# Substitutions in a helical minibinder against an ImmA/IrrE family metallo-endopeptidase

## The two sequences and the site

The target was an ImmA/IrrE family metallo-endopeptidase from *Akkermansia muciniphila*, possibly a single domain of the full protein. Its sequence was: MKILGRAQKIVQKYGTNDPKTILNMMNVIVVPCQLYGLRGIYKRIERNNFVFIDDSLDGLEETFVLGHELAHHVLHRGINRMFLEQCTYLKISPYENDADLFSVCLMAPYPTDIITCDSTIESVSKQIGVNHQLSQMYLFEVAKLYES

The binder was a minibinder of 69 residues. The starting design read: MTRREGFERALRRLLRGEPKPVPPSEKEAVLADPIVRRAREEGDPDAYLAVALVNEGLMTLEEAREVLR

Modelled complex:
């Protein structure tokens, strides 16, 4: 299963790639608050699902973090995850890598709108608004579409 | 009170009422608390959530100590 394909199905189902809107349509409760070193937390309690998002985030960083937490709701149900960036030396697990890739794919769900034969990691990074590591992960995922 | 019960109570308060933010001195007190500080230093994500809930008035500092102990 391709993570890009999962993101595309979500966009098709909800008619948008905006993770805040998608979370609302899924009845996930988004709570802005001060997290003091975490960017987001996905938590499931009883029959309710919550995304706590650090209220210092805005723009593309907020979008990326919300998409990351959305990935935990869609792909990794029942797993509590701490999301830290640049503030800790966390080991990257397969689940966190999937969530990161899902969020980038959600930000750029249709690669033909983004990628040309002249694209580089740098040009993709600037166009999507994510760092070089995430851009490389995205390009690798897109390359799977052209394998025969 | 168990950790699950503590967070369930706080999140029910969130669902049923508006947050009641606390004064800056109380926010400083929760971050300085030895139990809370230790849990945050250990990377326990529930410690970060407990601080946020105390700051919003949805959990008391004593409740946070109980759930993180």
């Amino acid at each position: 299963m391709k993570i890009l394909g999962r993101a595309q199905k979500i966009v098709q189902k909800y008619g948008t790639n905006d993770p805040k809107t998608i979370l609302n349509m899924m009845n996930v409760i988004v709570v802005p608050c001060q997290l003091y070193g975490l960017r987001g937390i996905y938590k499931r309690i009883e029959r309710n699902n919550f995304v706590f998002i650090d209220d210092s985030l805005d723009g593309l960083e907020e979008t990326f973090v919300l998409g990351h937490e959305l990935a935990h709701h869609v792909l990794h149900r029942g797993i509590n995850r701490m999301f830290l960036e640049q503030c800790t030396y966390l080991k990257i697990s397969p689940y966190e890598n999937d969530a990161d890739l899902f969020s980038v794919c959600l930000m750029a769900p249709y690669p033909t709108d983004i990628i040309t034969c002249d694209s580089t990691i740098e040009s993709v990074s600037k166009q999507i608004g994510v760092n070089h590591q995430l851009s490389q992960m995205y390009l690798f995922e897109v390359a799977k579409l052209y394998e025969s | 009170m168990t950790r699950r019960e503590g967070f369930e109570r706080a999140l029910r308060r969130l669902l049923r009422g508006e947050p009641k933010p606390v004064p800056p001195s109380e926010k400083e007190a929760v971050l300085a608390d030895p139990i809370v500080r230790r849990a945050r230093e250990e990377g326990d994500p529930d410690a970060y959530l407990a601080v946020a809930l105390v700051n919003e008035g949805l959990m008391t500092l004593e409740e946070a100590r109980e759930v993180l102990r």

The structures described here are models, and every verdict on binding comes from computed interface scores, not from experiment.

In the starting model, the binder covered a strand-rich face of the target and the loop beside it. The strands offered a greasy surface built from the target's Ile29, Val31, Cys33, Ile45, Phe50 and Phe52, with charged Lys43 and Glu46 at hand. The loop offered Tyr36, Gly37 and Leu38.

Binder helix 1 laid Leu11, Leu14 and Leu15 against the strands, while its Arg12 paired with the target's Glu46. Helix 2 contributed Leu31, which touched Tyr36. Helix 3 contributed Arg40, whose side chain hydrogen-bonded to the backbone of Tyr36. Helix 4 supplied Tyr48, Leu49, Val51 and Ala52 as contacts, Asp46 as a salt-bridge partner for Lys43, and Asn55 as a hydrogen-bond partner for Tyr36.

Each trial below was built on the best design so far, called the running best, and compared with it.

## Trial 1: L15N

The first trial placed asparagine at position 15 in helix 1. The substitution is predicted to be strongly damaging, and the starting design remained the running best. Leu15 had rested against the target's Phe50; with Asn15 the model no longer gave a dependable placement of the binder. A likely reason is polarity, since an amide is a poor partner for an aromatic ring in a greasy patch.

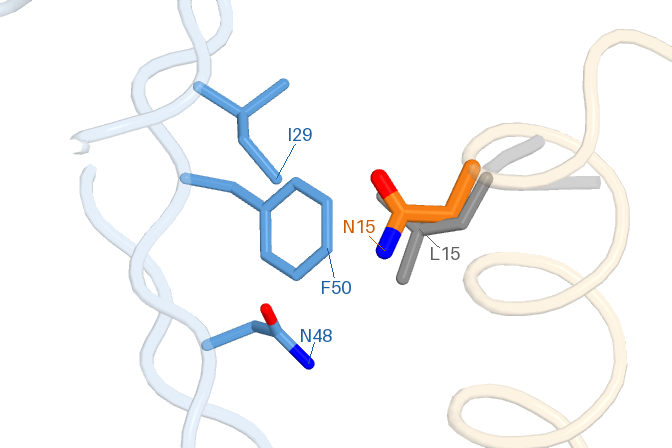
Close-up of L15N, with the variant laid onto the earlier design's pose: old side chain gray, new one orange, and target residues Ile29, Asn48 and Phe50 blue. In every panel, a dashed line is a polar contact in that particular model; some don't hold up in repeat predictions, and the text doesn't count them.

## Trial 2: N55F

Here phenylalanine replaced asparagine at position 55 in helix 4. The variant scored far below the running best, which was kept unchanged. Asn55 had hydrogen-bonded to the target's Tyr36. Phe55 instead met Ile45, in a model where the binder sat differently on the target. The large ring probably could not be housed in the original arrangement.

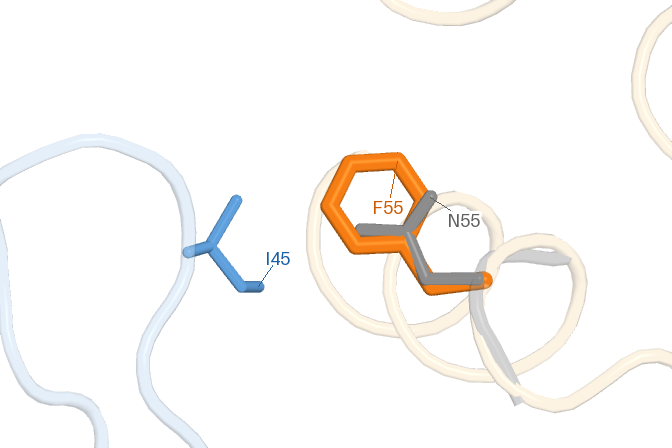
Close-up of N55F, with the old binder laid onto the new pose and the target's Ile45 drawn.

## Trial 3: E8D

In helix 1, aspartate took the place of glutamate at position 8. The predicted effect was positive, and E8D was carried forward into a new running best. Glu8 had lain against the target's Ile45 and Glu46, an awkward spot for an acid because Glu46 carries the same charge. Asp8 kept the contact with Ile45 and still sat near Glu46, though no longer against it. Those small differences do not firmly explain the gain.

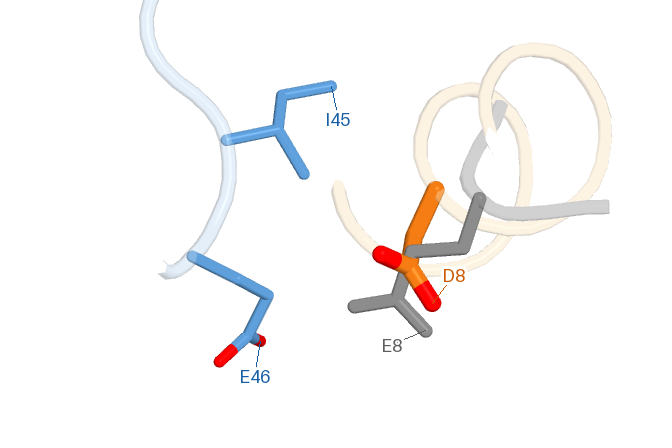
Close-up of E8D, with the target's Ile45 and Glu46 drawn.

## Trial 4: K27M and V51W

Two substitutions were made together: methionine for lysine at position 27 in helix 2, and tryptophan for valine at position 51 in helix 4. The pair is predicted to be strongly damaging, so neither entered the running best. Lys27 had only grazed the target's Gln34 and Tyr36, whereas Val51 had sat squarely on Tyr36. The variant had no reliable placement. The bulk of tryptophan is a plausible cause, but this trial could not separate the two changes.

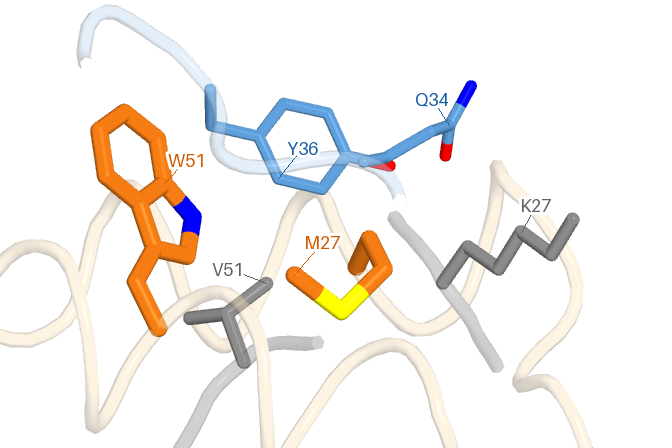
Close-up of V51W and K27M, with the target's Gln34 and Tyr36 drawn.

## Trial 5: D8S

Position 8 was revisited with serine in place of aspartate. The substitution is predicted to be tolerated: the score was about level with the running best, which kept Asp8. The acid had touched the target's Ile45 while facing the like charge of Glu46. Ser8 gave up the contact with Ile45 and formed a hydrogen bond to Glu46. Perhaps the loss and the gain roughly cancelled.

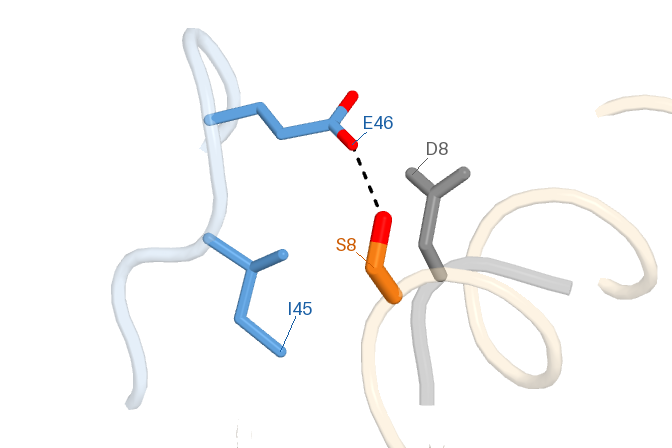
Close-up of D8S, with the target's Ile45 and Glu46 drawn.

## Trial 6: R40E

This trial reversed the charge at position 40 in helix 3, glutamate for arginine. The result fell far below the running best, and Arg40 stayed. The arginine side chain had hydrogen-bonded to the backbone of the target's Tyr36. Glu40 still lay against Tyr36 but without that bond, and the binder's Glu56 newly touched Cys33. Loss of the hydrogen bond is the likeliest reason, and the new contacts evidently did not make up for it.

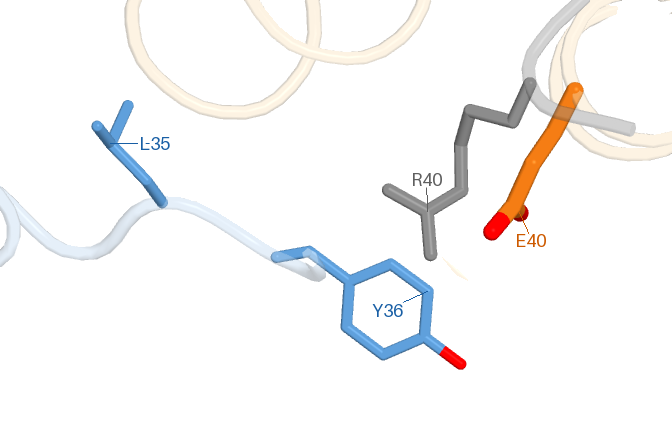
Close-up of R40E, with the target's Leu35 and Tyr36 drawn.

## Trial 7: A52M

Methionine was put in place of alanine at position 52 in helix 4. It is predicted to be advantageous, and A52M joined E8D in the running best. Ala52 had reached only the target's Cys33; Met52 touched both Cys33 and Phe52. Elsewhere, Arg4 gained contact with Ile45 and Leu15 with Ile29, while Leu11 lost Ile45 and Leu31 lost Tyr36. A longer, greasy side chain plausibly covered more of this nonpolar surface.

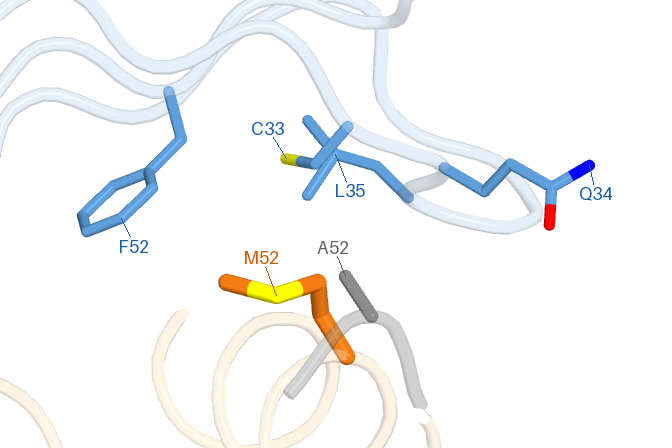
Close-up of A52M, with the target's Cys33, Gln34, Leu35 and Phe52 drawn.

## Trial 8: L14K and L49N

Two leucines were exchanged at once, for lysine at position 14 in helix 1 and for asparagine at position 49 in helix 4. The predicted effect was strongly negative, and both leucines were retained. Leu14 had covered the target's Val31, and Leu49 had lain on Lys43 and Phe52. With both replaced, the model lost any trustworthy placement. Swapping greasy groups for a charged and a polar one probably weakened the nonpolar contact, though the share of each is unknown.

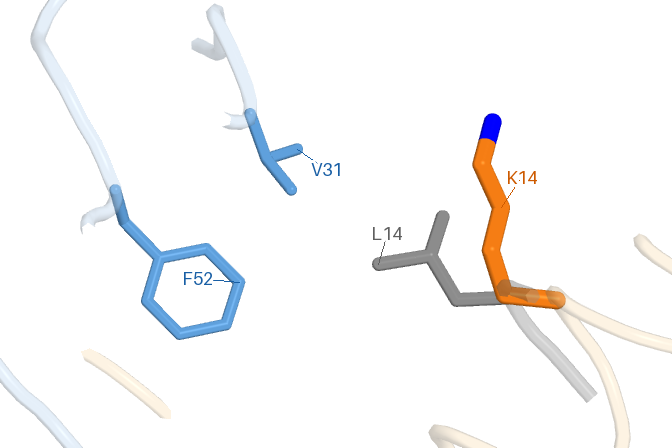
Close-up of L14K, with the variant laid onto the earlier design's pose and the target's Val31 and Phe52 drawn.

## Trial 9: P45A and M52R

Both changes fell in helix 4: alanine for proline at position 45, and arginine for methionine at position 52. Together they scored far below the running best, which was left as it was. Pro45 had made only marginal contact with the target's Leu38 and Ile41, while Met52 had covered Cys33 and Phe52. No dependable placement survived. Arginine's charge may be unwelcome beside those nonpolar groups, but the contribution of P45A was not isolated.

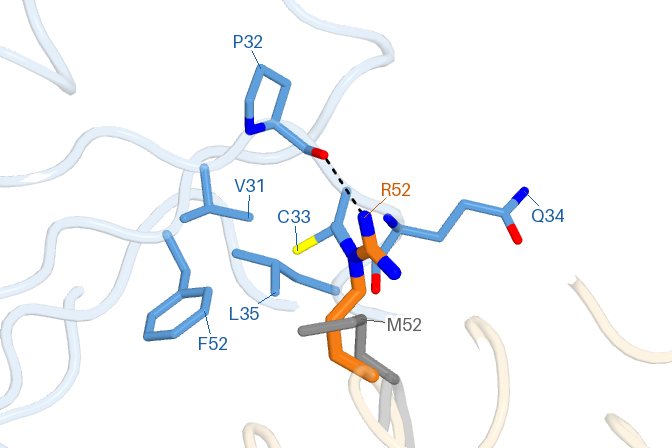
Close-up of M52R, with the target's Val31, Pro32, Cys33, Gln34, Leu35 and Phe52 drawn.

## Trial 10: L11Y

At position 11 in helix 1, tyrosine was substituted for leucine. This is predicted to be strongly damaging, and the running best kept Leu11. The leucine had nestled against the target's Phe50 and Phe52. Once it became tyrosine, the model was unsure where the binder sat. The larger side chain may simply have been too big for the space.

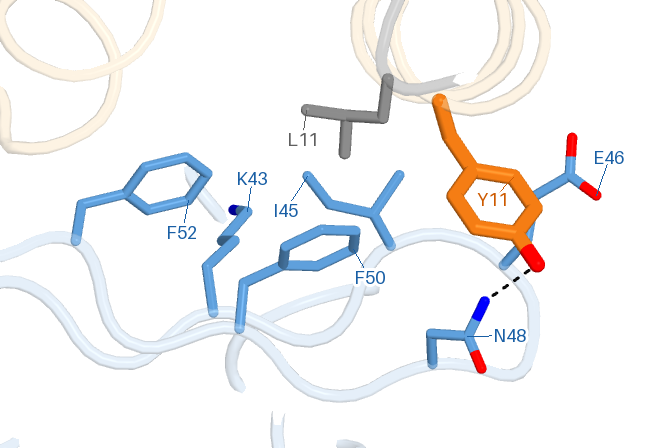
Close-up of L11Y, with the target's Lys43, Ile45, Glu46, Asn48, Phe50 and Phe52 drawn.

## Trial 11: V51F

Phenylalanine replaced valine at position 51, this time with nothing else altered. The variant scored far below the running best, so Val51 was kept. Valine had touched the target's Tyr36; Phe51 left the model without a reliable placement. As with the tryptophan of trial 4, excess size is the natural inference, and here a large aromatic group was damaging without help from any second change.

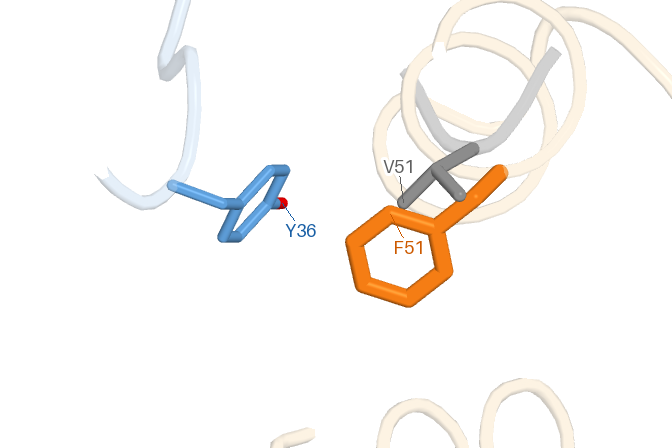
Close-up of V51F, with the target's Tyr36 drawn.

## Trial 12: Y48L

Leucine was introduced for tyrosine at position 48 in helix 4. The predicted effect was strongly negative, and Tyr48 remained in the running best. The tyrosine had spanned the target's loop, touching Tyr36, Gly37 and Leu38. Leu48 is also greasy, yet the binder's placement became uncertain. The aromatic ring itself therefore seems to have mattered.

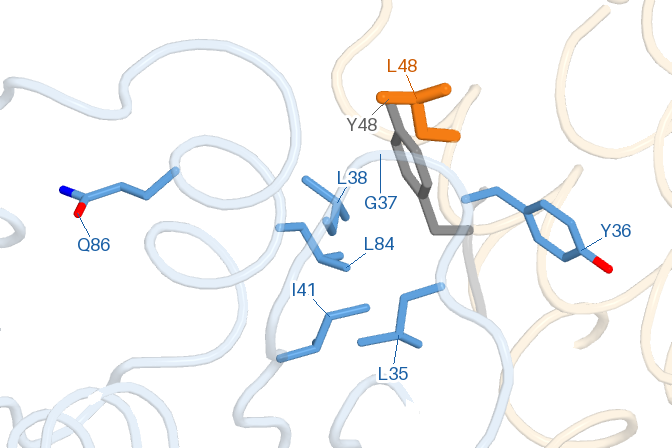
Close-up of Y48L, with the target's Leu35, Tyr36, Gly37, Leu38, Ile41, Leu84 and Gln86 drawn.

## Trial 13: L14Q

Glutamine was tested in place of leucine at position 14, as a single change. It is predicted to be strongly damaging, and the running best did not move. Leu14 had sat against the target's Val31, and its loss again left no dependable placement. The polar amide is a probable culprit. Unlike trial 8, this one showed that a change at position 14 alone was enough to do the damage.

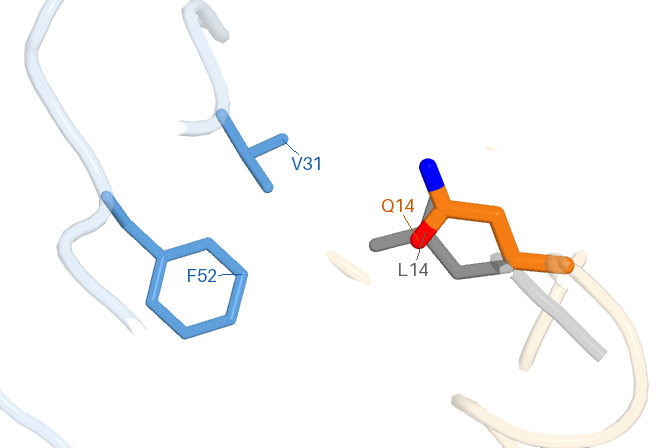
Close-up of L14Q, with the variant laid onto the earlier design's pose and the target's Val31 and Phe52 drawn.

## Trial 14: Y48Q

Position 48 was tried again, with glutamine for tyrosine. The outcome was far below the running best, and Tyr48 was kept. The contacts at stake were those with the target's Tyr36, Gly37 and Leu38, and the model could not place the variant with any assurance. Leucine and glutamine differ in polarity but both lack an aromatic ring, which fits the inference drawn from trial 12.

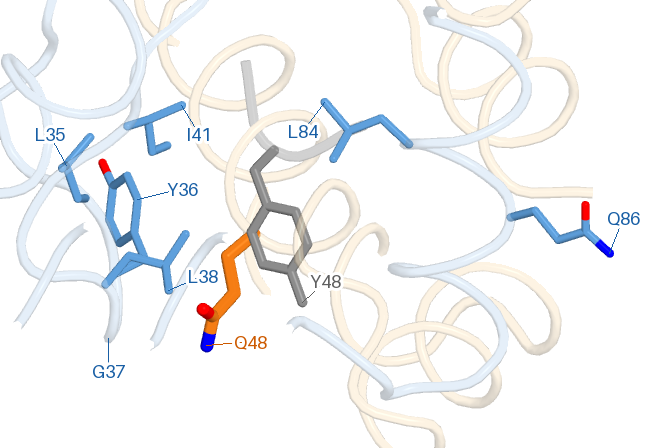
Close-up of Y48Q, with the target's Leu35, Tyr36, Gly37, Leu38, Ile41, Leu84 and Gln86 drawn.

## Trial 15: F7Y

In helix 1, tyrosine replaced phenylalanine at position 7. Small as the change looks, it is predicted to be strongly damaging, and Phe7 was retained. Phe7 had lain against the target's Lys43, but Tyr7 held no steady contact with the target. The binder shifted, and Arg4 and Asp8 lost their contacts with Ile45 and Glu46 respectively. The added hydroxyl may have been poorly accommodated.

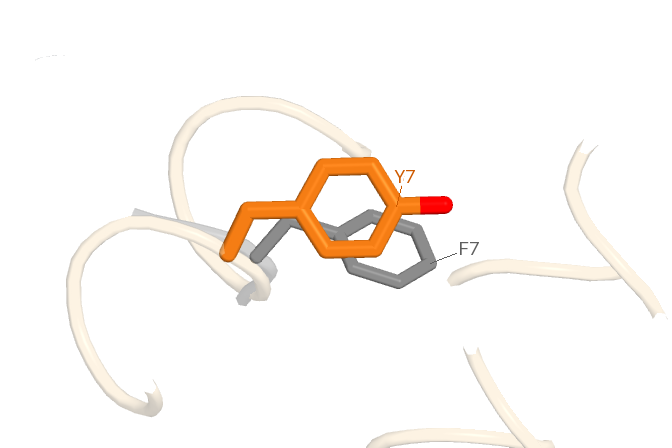
Close-up of F7Y, with the old binder laid onto the new pose; no target residue is close enough to be drawn.

## Trial 16: D8R

Arginine was placed at position 8, reversing the charge of the aspartate. The substitution is predicted to be tolerated, scoring about the same as the running best, which kept Asp8. Arg8 still touched the target's Ile45 and Glu46 and now formed a salt bridge with Glu46, as did the binder's Arg12. On charge alone an improvement might have been expected, and the contacts do not explain why none appeared.

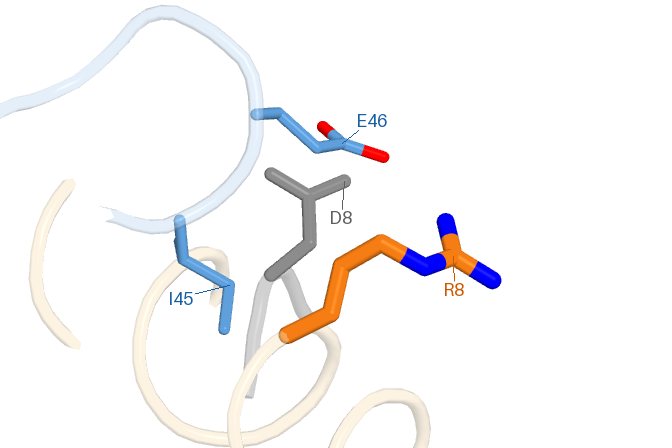
Close-up of D8R, with the target's Ile45 and Glu46 drawn.

## Trial 17: P45K and N55M

Two helix 4 positions changed together: lysine for proline at 45 and methionine for asparagine at 55. The pair is predicted to be advantageous, and both substitutions were carried into a new running best. Pro45 and Asn55 had each made only slight contact with the target. Lys45 reached Leu38 and formed a salt bridge with Glu96, and Met55 lay against Tyr36. Leu31 also regained Tyr36, and Met52 added Leu35. The opposite charges of Lys45 and Glu96 offer a sensible partial reason, but the credit cannot be divided.

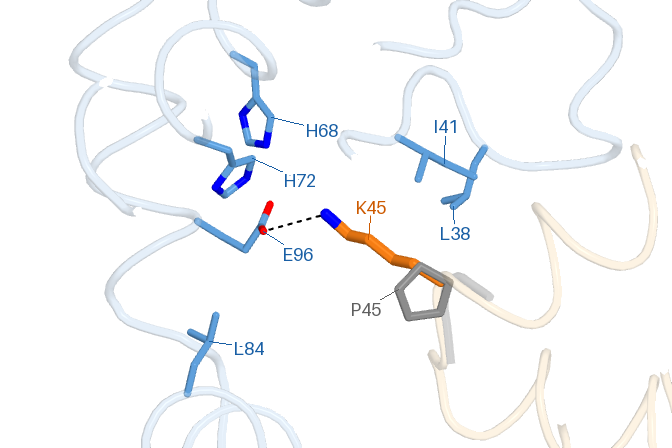
Close-up of P45K, with the target's Leu38, Ile41, His68, His72, Leu84 and Glu96 drawn.

## Trial 18: D46W

Tryptophan was substituted for aspartate at position 46 in helix 4. The variant scored far below the running best, and Asp46 stayed. The aspartate had formed a salt bridge with the target's Lys43. Tryptophan carries no charge to replace it, which probably contributed to the loss of a dependable placement.

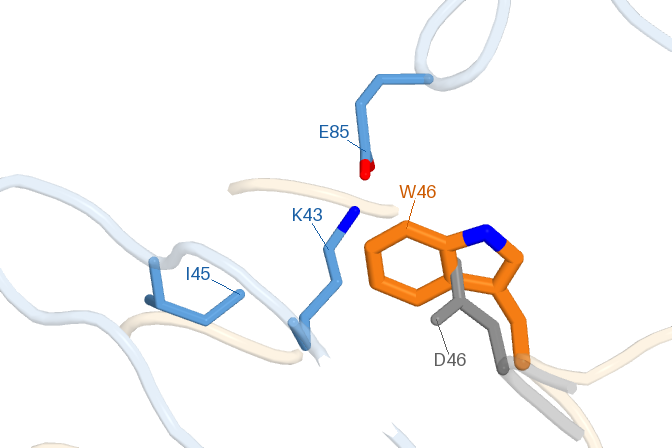
Close-up of D46W, with the target's Lys43, Ile45 and Glu85 drawn.

## Trial 19: L31K and R40Y

Lysine replaced leucine at position 31 in helix 2, together with tyrosine for arginine at position 40 in helix 3. The predicted effect of the pair was strongly negative, and neither was adopted. Leu31 had touched the target's Tyr36, and Arg40 had hydrogen-bonded to that residue's backbone. In the new, different pose, Lys31 paired with Glu46 while Tyr40 had no steady contact. Losing both holds on Tyr36 may have cost more than the new salt bridge returned, though the two effects remain entangled.

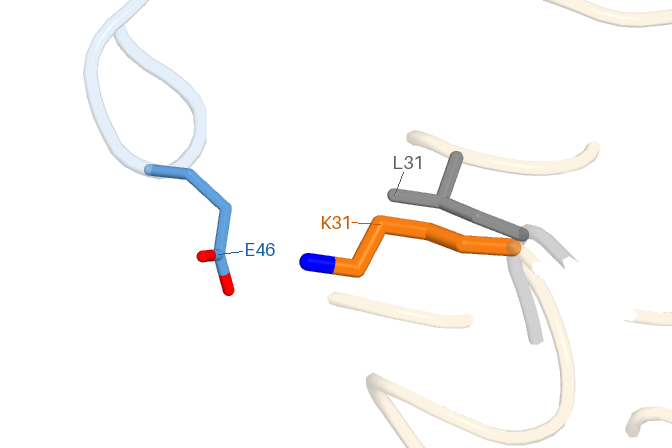
Close-up of L31K, with the old binder laid onto the new pose and the target's Glu46 drawn.

## The final design

The overall best was the design from trial 17, which carried E8D, P45K, A52M and N55M. It scored far above the starting design, and its interface was modelled with confidence. Its sequence was: MTRREGFDRALRRLLRGEPKPVPPSEKEAVLADPIVRRAREEGDKDAYLAVMLVMEGLMTLEEAREVLR

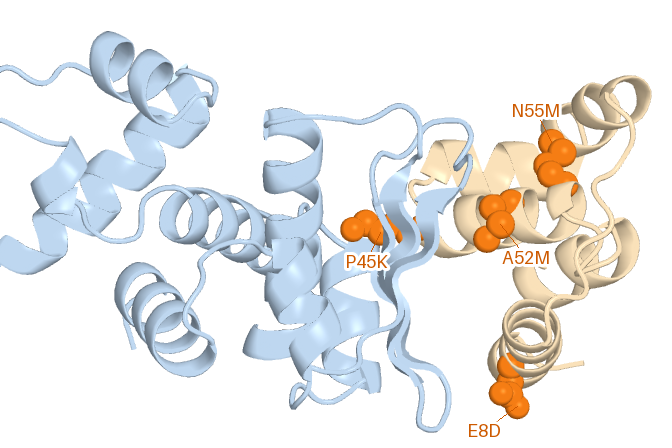
The whole final complex, with the target pale blue, the binder pale orange, and the side chains that differ from the start shown as orange spheres.

## What this target wants from a binder

The predictions favor a greasy helix 1 against the target's strands. Leucine was preferred at positions 11, 14 and 15, where it met Val31, Phe50 and neighboring residues. Polar replacements failed at 14 and 15, and tyrosine failed at 11. Position 7 favored phenylalanine over tyrosine beside Lys43.

On helix 4, position 48 called for an aromatic side chain against the Tyr36 loop, since neither leucine nor glutamine could stand in for tyrosine. Position 51, also facing Tyr36, favored compact valine; phenylalanine alone was damaging. Position 52 rewarded methionine over alanine near Cys33 and Phe52. Arginine there failed only in company with P45A, so its own effect is unproven.

Charge and hydrogen bonding mattered at particular points. Asp46, opposite Lys43, was not replaceable by tryptophan, and Arg40, bonded to the backbone of Tyr36, was not replaceable by glutamate. Lysine at 45, within reach of Glu96, and methionine at 55, against Tyr36, were favorable as a pair, while phenylalanine at 55 was damaging in the starting design. Leucine at 31 and 49 is best kept, though the evidence comes only from paired changes.

Position 8 was the forgiving one. Aspartate scored above glutamate, but serine and arginine did about as well as aspartate, so a new salt bridge to Glu46 is no guarantee of a better score. Overall, the predictions advise against polar groups in the leucine-lined strand contact, against oversized aromatics at 51, and against giving up the partners of Lys43 and Tyr36.